Substitutions in a minibinder against a plant v-SNARE domain

How does a small protein hold on to a helical surface where acidic and basic side chains lie among methionines and other nonpolar groups? It must cover the nonpolar patches while giving nearby charges either a partner or access to water. Here that surface belongs to the vesicle transport v-SNARE N-terminal domain-containing protein from Mesangiospermae, and the binder is a helical minibinder of 77 residues.

Target sequence: MSEVFEGYERQYCELSTNLSRKCSSASLLPDGDQKKEKYSEIQSGLDDADALIRKMDLEARSLQPNVKAMLLAKLREYKSDLNKLKREFKRISSSDAHEELLESGKADPNVVHSHFCFDFA

Starting binder sequence: PDLVALYEMISREAIMYVLENNLRNEEVINLVMRKERKMRKIVRAADDDPEARRRIERVGEDLMREIREIAAKKRAQ

This is the structural model for those sequences.
Amino acid sequence: MSEVFEGYERQYCELSTNLSRKCSSASLLPDGDQKKEKYSEIQSGLDDADALIRKMDLEARSLQPNVKAMLLAKLREYKSDLNKLKREFKRISSSDAHEELLESGKADPNVVHSHFCFDFA
Amino acid sequence: PDLVALYEMISREAIMYVLENNLRNEEVINLVMRKERKMRKIVRAADDDPEARRRIERVGEDLMREIREIAAKKRAQ
């Protein structure tokens, strides 16, 4: 298999796991500079994760058809996972800023029991 | 403690087996992706799960067993 693809994949998986943990711990921090700094770190990490997915996509598309098909299927899953993490981050960071006053935007009735929820088995 | 490395090793082994044995089709791709998704969920929840490594290993064992069953059926035909 491609060592280049696997190198990006390792970085992505470690980064995405770290971001998931940061989201969970950051939501428990009291409002203040520490929380804002953690959110900034998370946003920067999400951008880095997007870049890693693009690098993996470019590498996978250069490979033989059977290998490419397997790796593009993986990337579709990684992108779906990242999008879920981005939505969860947007939810908690908006709730801390203004969403407690503007519940209409986050009071979507279909949030109950959904695969879009962060950190669910 | 490096559960990401464990996940990637299991994934690599499964994908290489599929490719080397010419087993790639939509069913097998979906099987691999489903098991990988399960493992990634365990990795993300690992801070609260002292059994995380064992659970990931079990998913990997199930994955390889199911792939090998498909391979055996293909050879019997």
């Amino acid at each position: 298999m491609s060592e280049v693809f696997e190198g990006y994949e390792r970085q992505y998986c470690e980064l995405s796991t770290n971001l998931s943990r940061k989201c969970s711990s950051a939501s428990l921090l009291p409002d203040g500079d520490q929380k804002k700094e953690k959110y900034s770190e998370i946003q920067s990490g999400l951008d880095d994760a997007d870049a890693l997915i693009r690098k993996m996509d470019l590498e996978a598309r250069s490979l033989q058809p059977n290998v490419k098909a397997m790796l593009l299927a993986k990337l579709r899953e990684y992108k779906s996972d990242l999008n879920k993490l981005k939505r969860e981050f947007k939810r908690i960071s908006s709730s801390d800023a203004h969403e407690e006053l503007l519940e209409s935007g986050k009071a979507d009735p279909n949030v109950v029991h959904s695969h879009f929820c962060f950190d669910f088995a | 403690p490096d559960l990401v490395a464990l996940y990637e090793m299991i994934s690599r082994e499964a994908i290489m087996y599929v490719l080397e044995n010419n087993l790639r089709n939509e069913e097998v791709i979906n099987l691999v992706m489903r098991k990988e998704r399960k493992m990634r969920k365990i990795v993300r929840a690992a801070d609260d799960d002292p059994e995380a490594r064992r659970r990931i290993e079990r998913v990997g064992e199930d994955l390889m067993r199911e792939i090998r069953e498909i391979a055996a059926k293909k050879r019997a035909q």

All structures and binding effects described here are computed predictions, not measurements. Each step makes a substitution in the parent sequence, meaning the best design up to that point, and is judged against it.

After R40A, how well does this binder bind? Result: Far less well than before, by prediction. In the parent sequence, R40 on the binder's second helix forms salt bridges with target E77 and D81 and rests against target Y78. Alanine has neither the charge nor the reach to do this, and the variant cannot be placed reliably on the target. The arginine, a likely anchor on this acidic patch, stays.

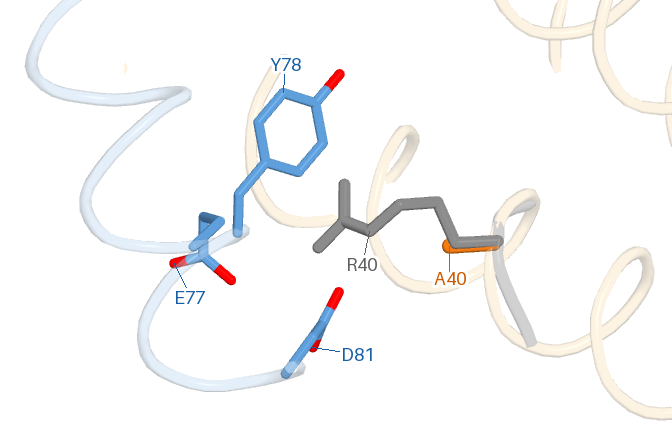
R40A is overlaid on the parent's pose, with the old side chain in gray, the new one in orange and target E77, Y78 and D81 in blue. Only one of the repeated predictions is pictured each time, with dashes for its possible hydrogen bonds; some don't hold up in repeat predictions, and the text doesn't count them.

Can Y7K be regarded as beneficial for engagement of the target? Result: Yes, it is predicted to be beneficial. Y7, on the binder's first helix, lies against target C13 and hydrogen bonds to target Y78, whereas lysine only grazes them. Binder E36 takes up a hydrogen bond to Y78, loses its salt bridge with target K74 and comes near target E9. Binder E8 gains contact with C13, moves away from the like charge of E9 and loses its hydrogen bond to the backbone of target R10. The benefit may come from this rearrangement, since the lysine's own contacts do not explain it. Y7K is carried forward.

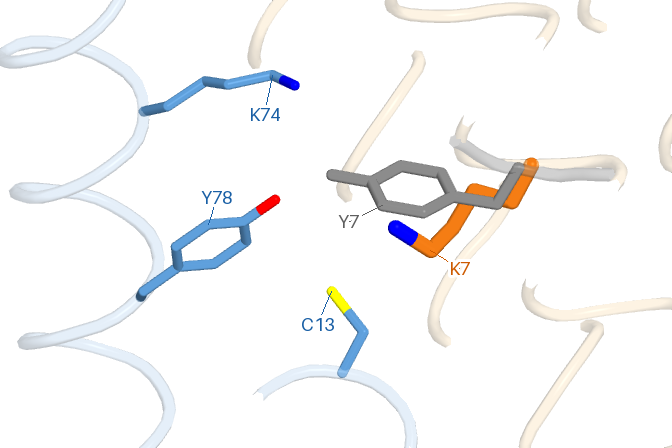
Y7K is shown with target C13, K74 and Y78.

Verdict on E36F? Result: Strongly detrimental to predicted binding. E36, on the binder's second helix, touches and hydrogen bonds to target Y78, though it sits near the like charge of target E9. Phenylalanine removes that charge, yet no dependable complex emerges. A bulky ring unable to make the hydrogen bond probably suits this polar spot poorly, and E36 is retained.

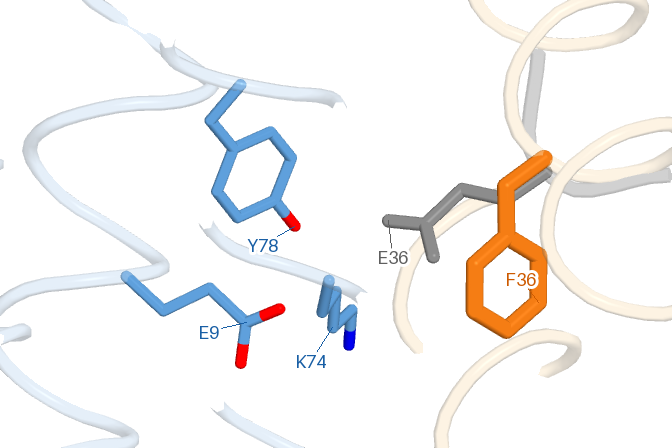
E36F is shown with target E9, K74 and Y78.

Does M33W leave the target bound more firmly than the parent sequence does? Result: No, less firmly, according to the prediction. M33, on the binder's second helix, nestles against target A73, K74 and E77. Tryptophan meets the same residues, and binder R12 adds packing against target E6, so no lost contact accounts for the decline. Flexible methionine may simply fit better than a large, rigid ring, and it stays.

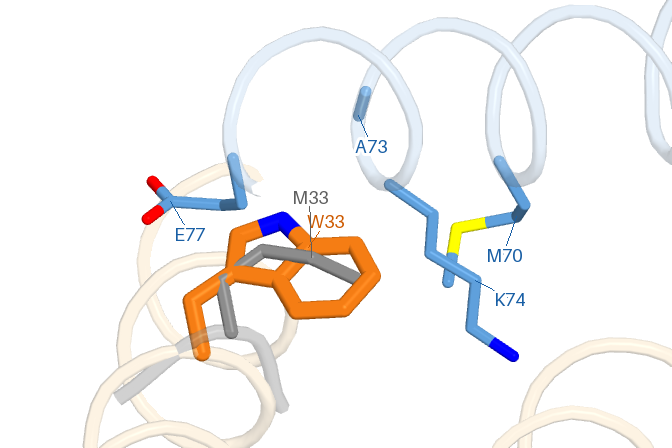
M33W is shown with target M70, A73, K74 and E77.

After M33K, how well does this binder bind? Result: It is expected to bind far less well. Where methionine covers target A73, K74 and E77, the lysine variant finds no convincing bound arrangement. Lysine is also long and flexible, but would bring a positive charge into a packed spot beside K74. Together with the tryptophan result, this suggests a need for both neutrality and the right shape. M33 remains.

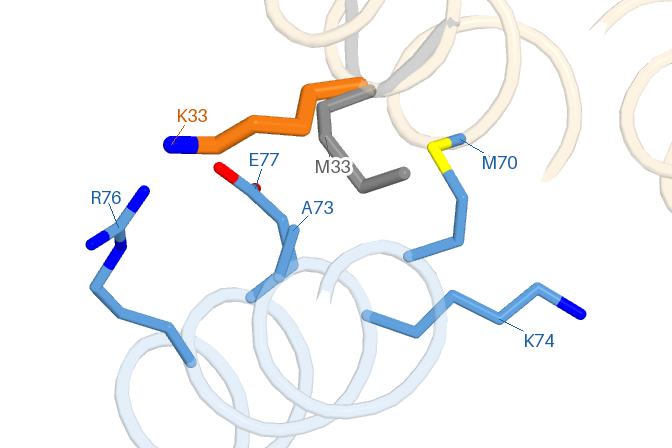
M33K is overlaid on the parent's pose beside target M70, A73, K74, R76 and E77.

Can K41N be regarded as beneficial for engagement of the target? Result: No, it is predicted to be detrimental. K41, on the binder's second helix, only brushes target F120, and asparagine makes no lasting contact. So small a change at the interface explains little, although asparagine's low preference for helices could contribute. The parent sequence stands.

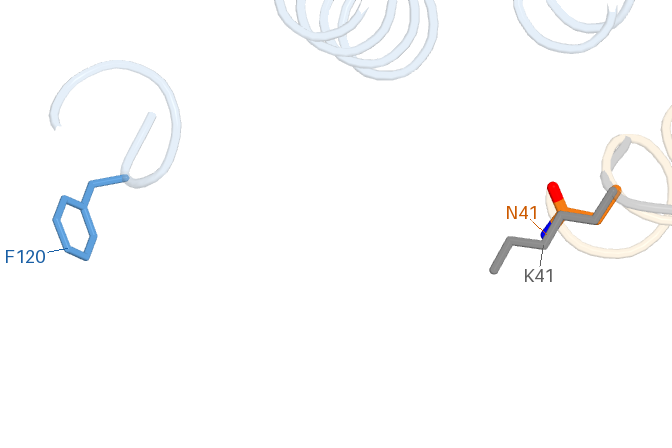
K41N is shown with target F120.

Verdict on R44E? Result: Severely detrimental, as modelled. R44, on the binder's second helix, hydrogen bonds to target S16, lies across target T17 and S20, and forms a salt bridge with target D81, thus linking two target helices. With glutamate, no trustworthy pose is found. A shorter, negative side chain would be expected to lose that span and repel D81. R44 is kept.

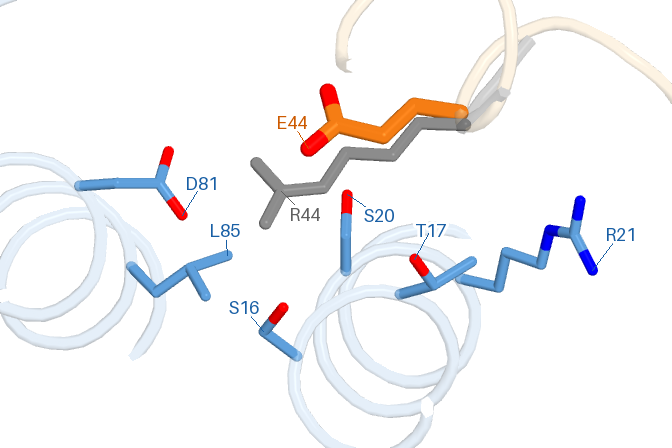
R44E is overlaid on the parent's pose beside target S16, T17, S20, R21, D81 and L85.

Is the target held more firmly with R37N than with the parent sequence? Result: No, the prediction is for a much weaker hold. R37, on the binder's second helix, lies along target E77 and pairs with its charge. Asparagine is short and neutral, and the variant's position on the target becomes uncertain. Loss of the salt bridge is a plausible cause, perhaps compounded by a less stable helix. R37 stays.

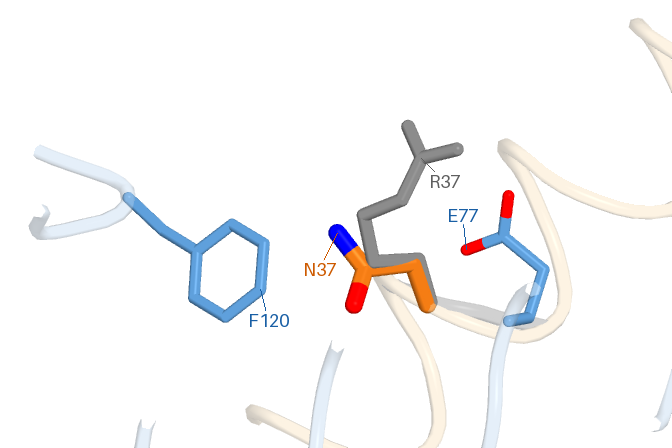
R37N is overlaid on the parent's pose beside target E77 and F120.

After V4N, how well does this binder bind? Result: Much less well, by prediction. V4, early in the binder's first helix, sits against target C13 and E14. Asparagine still touches C13 and adds hydrogen bonds to its backbone and to target T17, but the E14 contact disappears, as does that between binder L19 and target M70. The new hydrogen bonds may not repay the cost of stripping water from an amide and giving up nonpolar packing. V4 is retained.

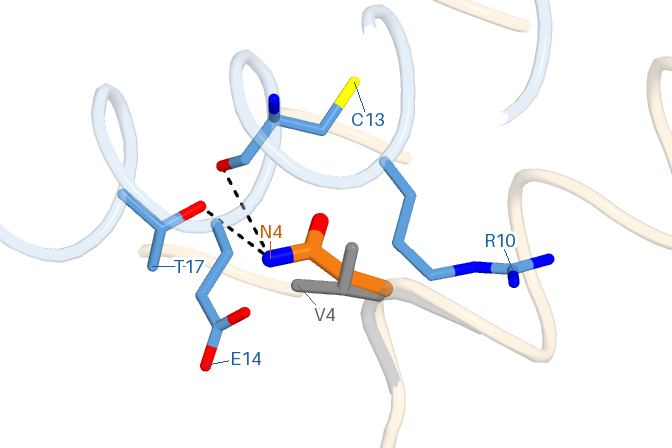
V4N is shown with target R10, C13, E14 and T17.

Can K41Q be regarded as beneficial for engagement of the target? Result: No, its computed effect is detrimental. Glutamine gives up the lysine's faint touch on target F120, while binder E36 loses both its hydrogen bond to target Y78 and its proximity to target E9. Glutamine suits helices well, so helix preference cannot explain both substitutions at binder position 41. Their shared loss of positive charge is a more consistent, though unproven, explanation. K41 remains.

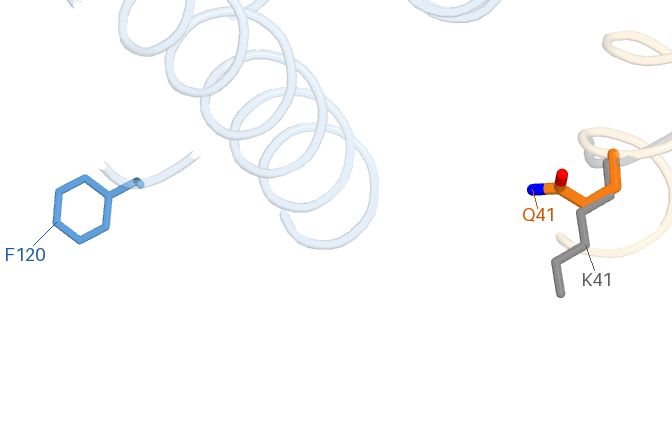
K41Q is shown with target F120.

Verdict on A5V? Result: Highly detrimental to expected binding. A5, on the binder's first helix, has only glancing contact with target R10, yet the valine variant yields no reliable complex. The contacts do not explain so large an effect. Branched valine may crowd its neighbours or strain the helix, and alanine is kept.

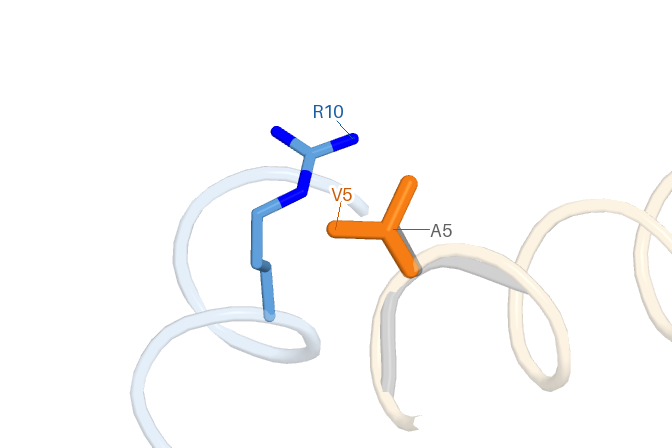
A5V is shown with target R10.

Does R24K leave the target bound more firmly than the parent sequence does? Result: Yes, more firmly, as predicted. R24, in the loop between the binder's first and second helices, hydrogen bonds to target N66 and leans on target A69 and M70. Lysine packs against all of these without the hydrogen bond. Elsewhere, binder E8 leaves target C13 and again approaches target E9. The slimmer lysine may settle more easily here, although the contacts offer no clear reason for the gain. R24K is carried forward alongside Y7K.

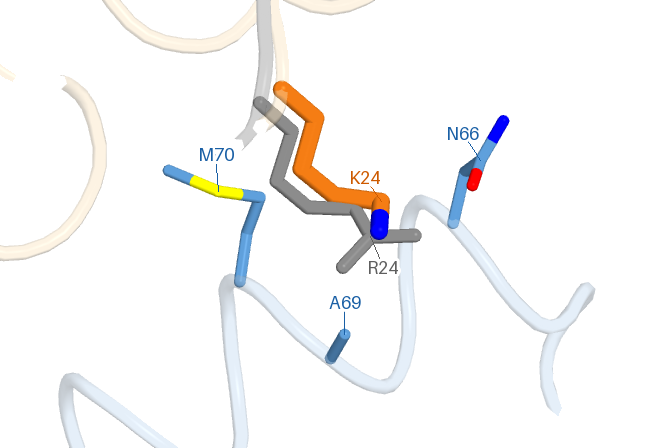
R24K is shown with target N66, A69 and M70.

After R44N, how well does this binder bind? Result: Predicted binding is far weaker. Binder R44 still engages target S16, T17, S20 and D81, and now also makes a backbone hydrogen bond with target R21. The asparagine variant has no well-defined placement. Because this replacement is neutral, charge repulsion cannot be the whole story at this position, and arginine's reach and positive charge probably matter in themselves. R44 stays.

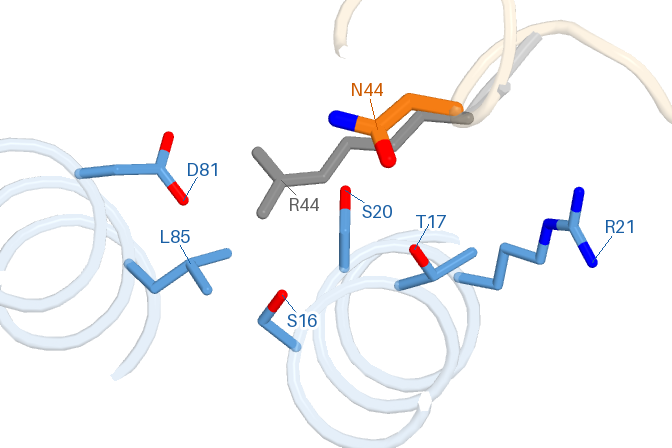
R44N is overlaid on the parent's pose beside target S16, T17, S20, R21, D81 and L85.

Can E8L be regarded as beneficial for engagement of the target? Result: Yes, the modelled effect is beneficial. E8, on the binder's first helix, lies against target E9 and R10 and hydrogen bonds to the R10 backbone, but puts its negative charge beside that of E9. Leucine keeps the packing and sheds both the hydrogen bond and the charge. Binder E36 is also no longer close to E9, while binder D2 gains a salt bridge with R10 and comes near target E14. Relief of repulsion with packing preserved is the likely benefit. E8L joins the parent sequence.

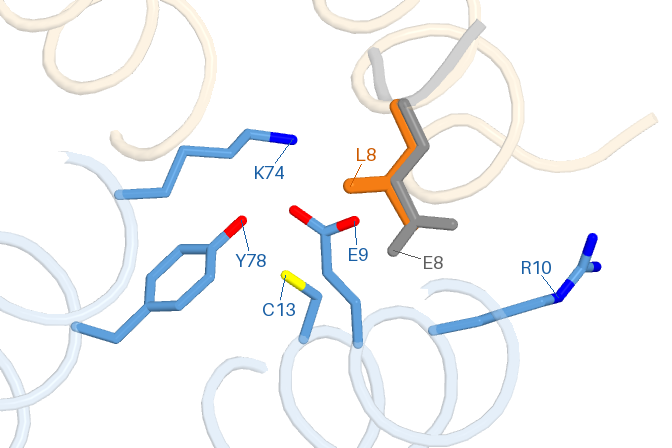
E8L is shown with target E9, R10, C13, K74 and Y78.

Verdict on A46L? Result: About neutral for predicted binding. A46, at the end of the binder's second helix, skims target R21. The leucine variant makes a backbone hydrogen bond with R21, which does not involve the larger side chain, and loses the salt bridge between binder D2 and target R10. These changes may cancel, or both may be minor. A46L is not carried forward.

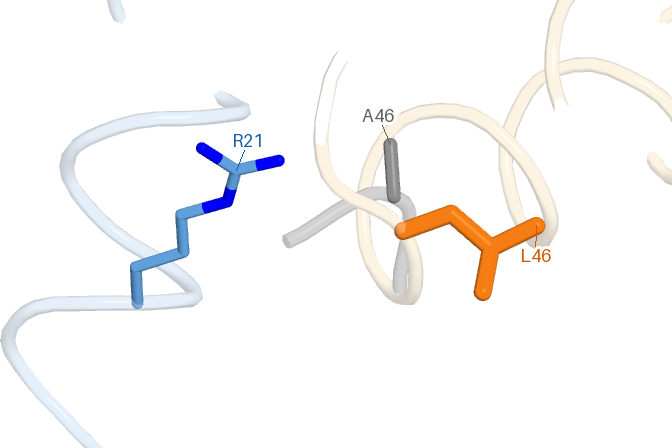
A46L is shown with target R21.

Does D2S give a firmer hold on the target than the parent sequence has? Result: No, the expected hold is about as firm. D2, in the binder's opening loop, pairs with target R10 but also sits near the negative charge of target E14. Serine gives up attraction and repulsion together and scarcely reaches E14, which may explain the even outcome. The parent sequence keeps D2.

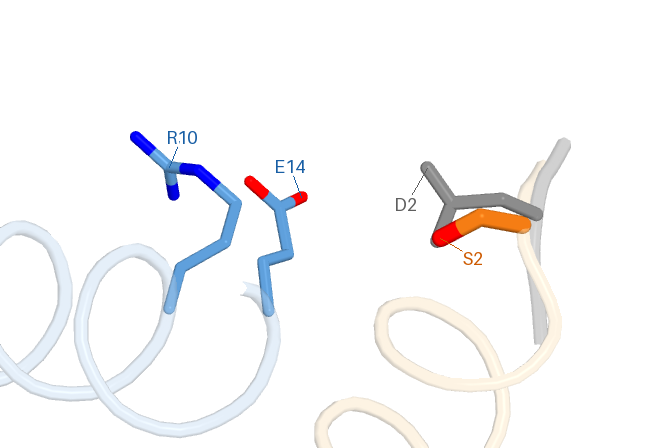
D2S is shown with target R10 and E14.

After R44S, how well does this binder bind? Result: Less well than before, by prediction. Serine keeps none of the arginine's contacts with target S16, T17, S20, R21 and D81, and binder D2 loses its salt bridge with target R10. Binder R40 gains a salt bridge with target E77, which may cushion the loss. The decline is smaller than with glutamate or asparagine, though those are judged against different parent sequences. R44 is retained.

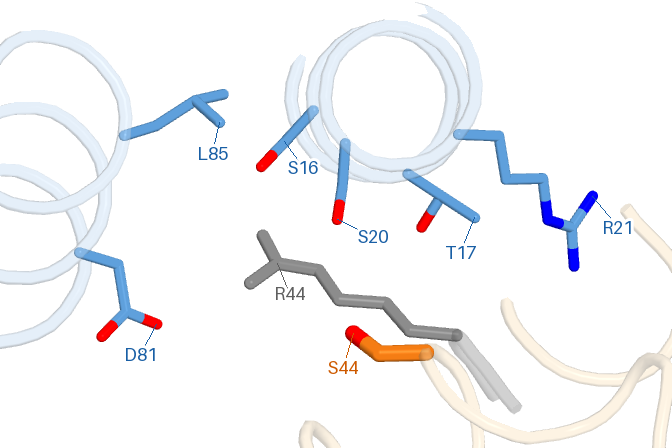
R44S is shown with target S16, T17, S20, R21, D81 and L85.

The best design overall combines Y7K, E8L and R24K. It ranks far above the starting design in predicted binding, and its interface is modelled with confidence.

Final binder sequence: PDLVALKLMISREAIMYVLENNLKNEEVINLVMRKERKMRKIVRAADDDPEARRRIERVGEDLMREIREIAAKKRAQ

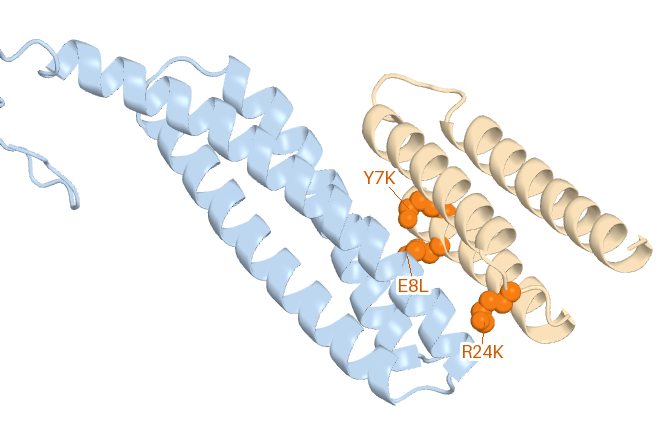
The whole final complex is shown with the target in pale blue, the binder in pale orange and the side chains changed by Y7K, E8L and R24K as orange spheres.

For this target, the predictions favor long, positive side chains along the binder's second helix, with R37, R40 and R44 facing the acidic patch at target E77 and D81. R44 also reaches the neighbouring target helix, and every shorter replacement tried at these positions fares worse. Binder position 33 does best with flexible, uncharged methionine against target A73, K74 and E77, rather than a large ring or a positive charge.

On the binder's first helix, the predictions favor nonpolar V4 against target C13 and E14, and nonpolar L8 against target E9 and R10. Binder I15, M16, L19 and I29 cover the region around target M1 and M70, while binder S11 and R12 pair with target K74 and E6 respectively, although no step tests these positions. Lysine is preferred to tyrosine at binder position 7 and to arginine at position 24, and positions 2 and 46 tolerate the substitutions tried.

The predictions argue against an acid at binder position 8 beside target E9, and against trading nonpolar packing at position 4 for an amide's hydrogen bonds. They also favor keeping binder A5, E36 and K41, which are not prominent in the final interface: a residue with little direct contact is not necessarily free to change.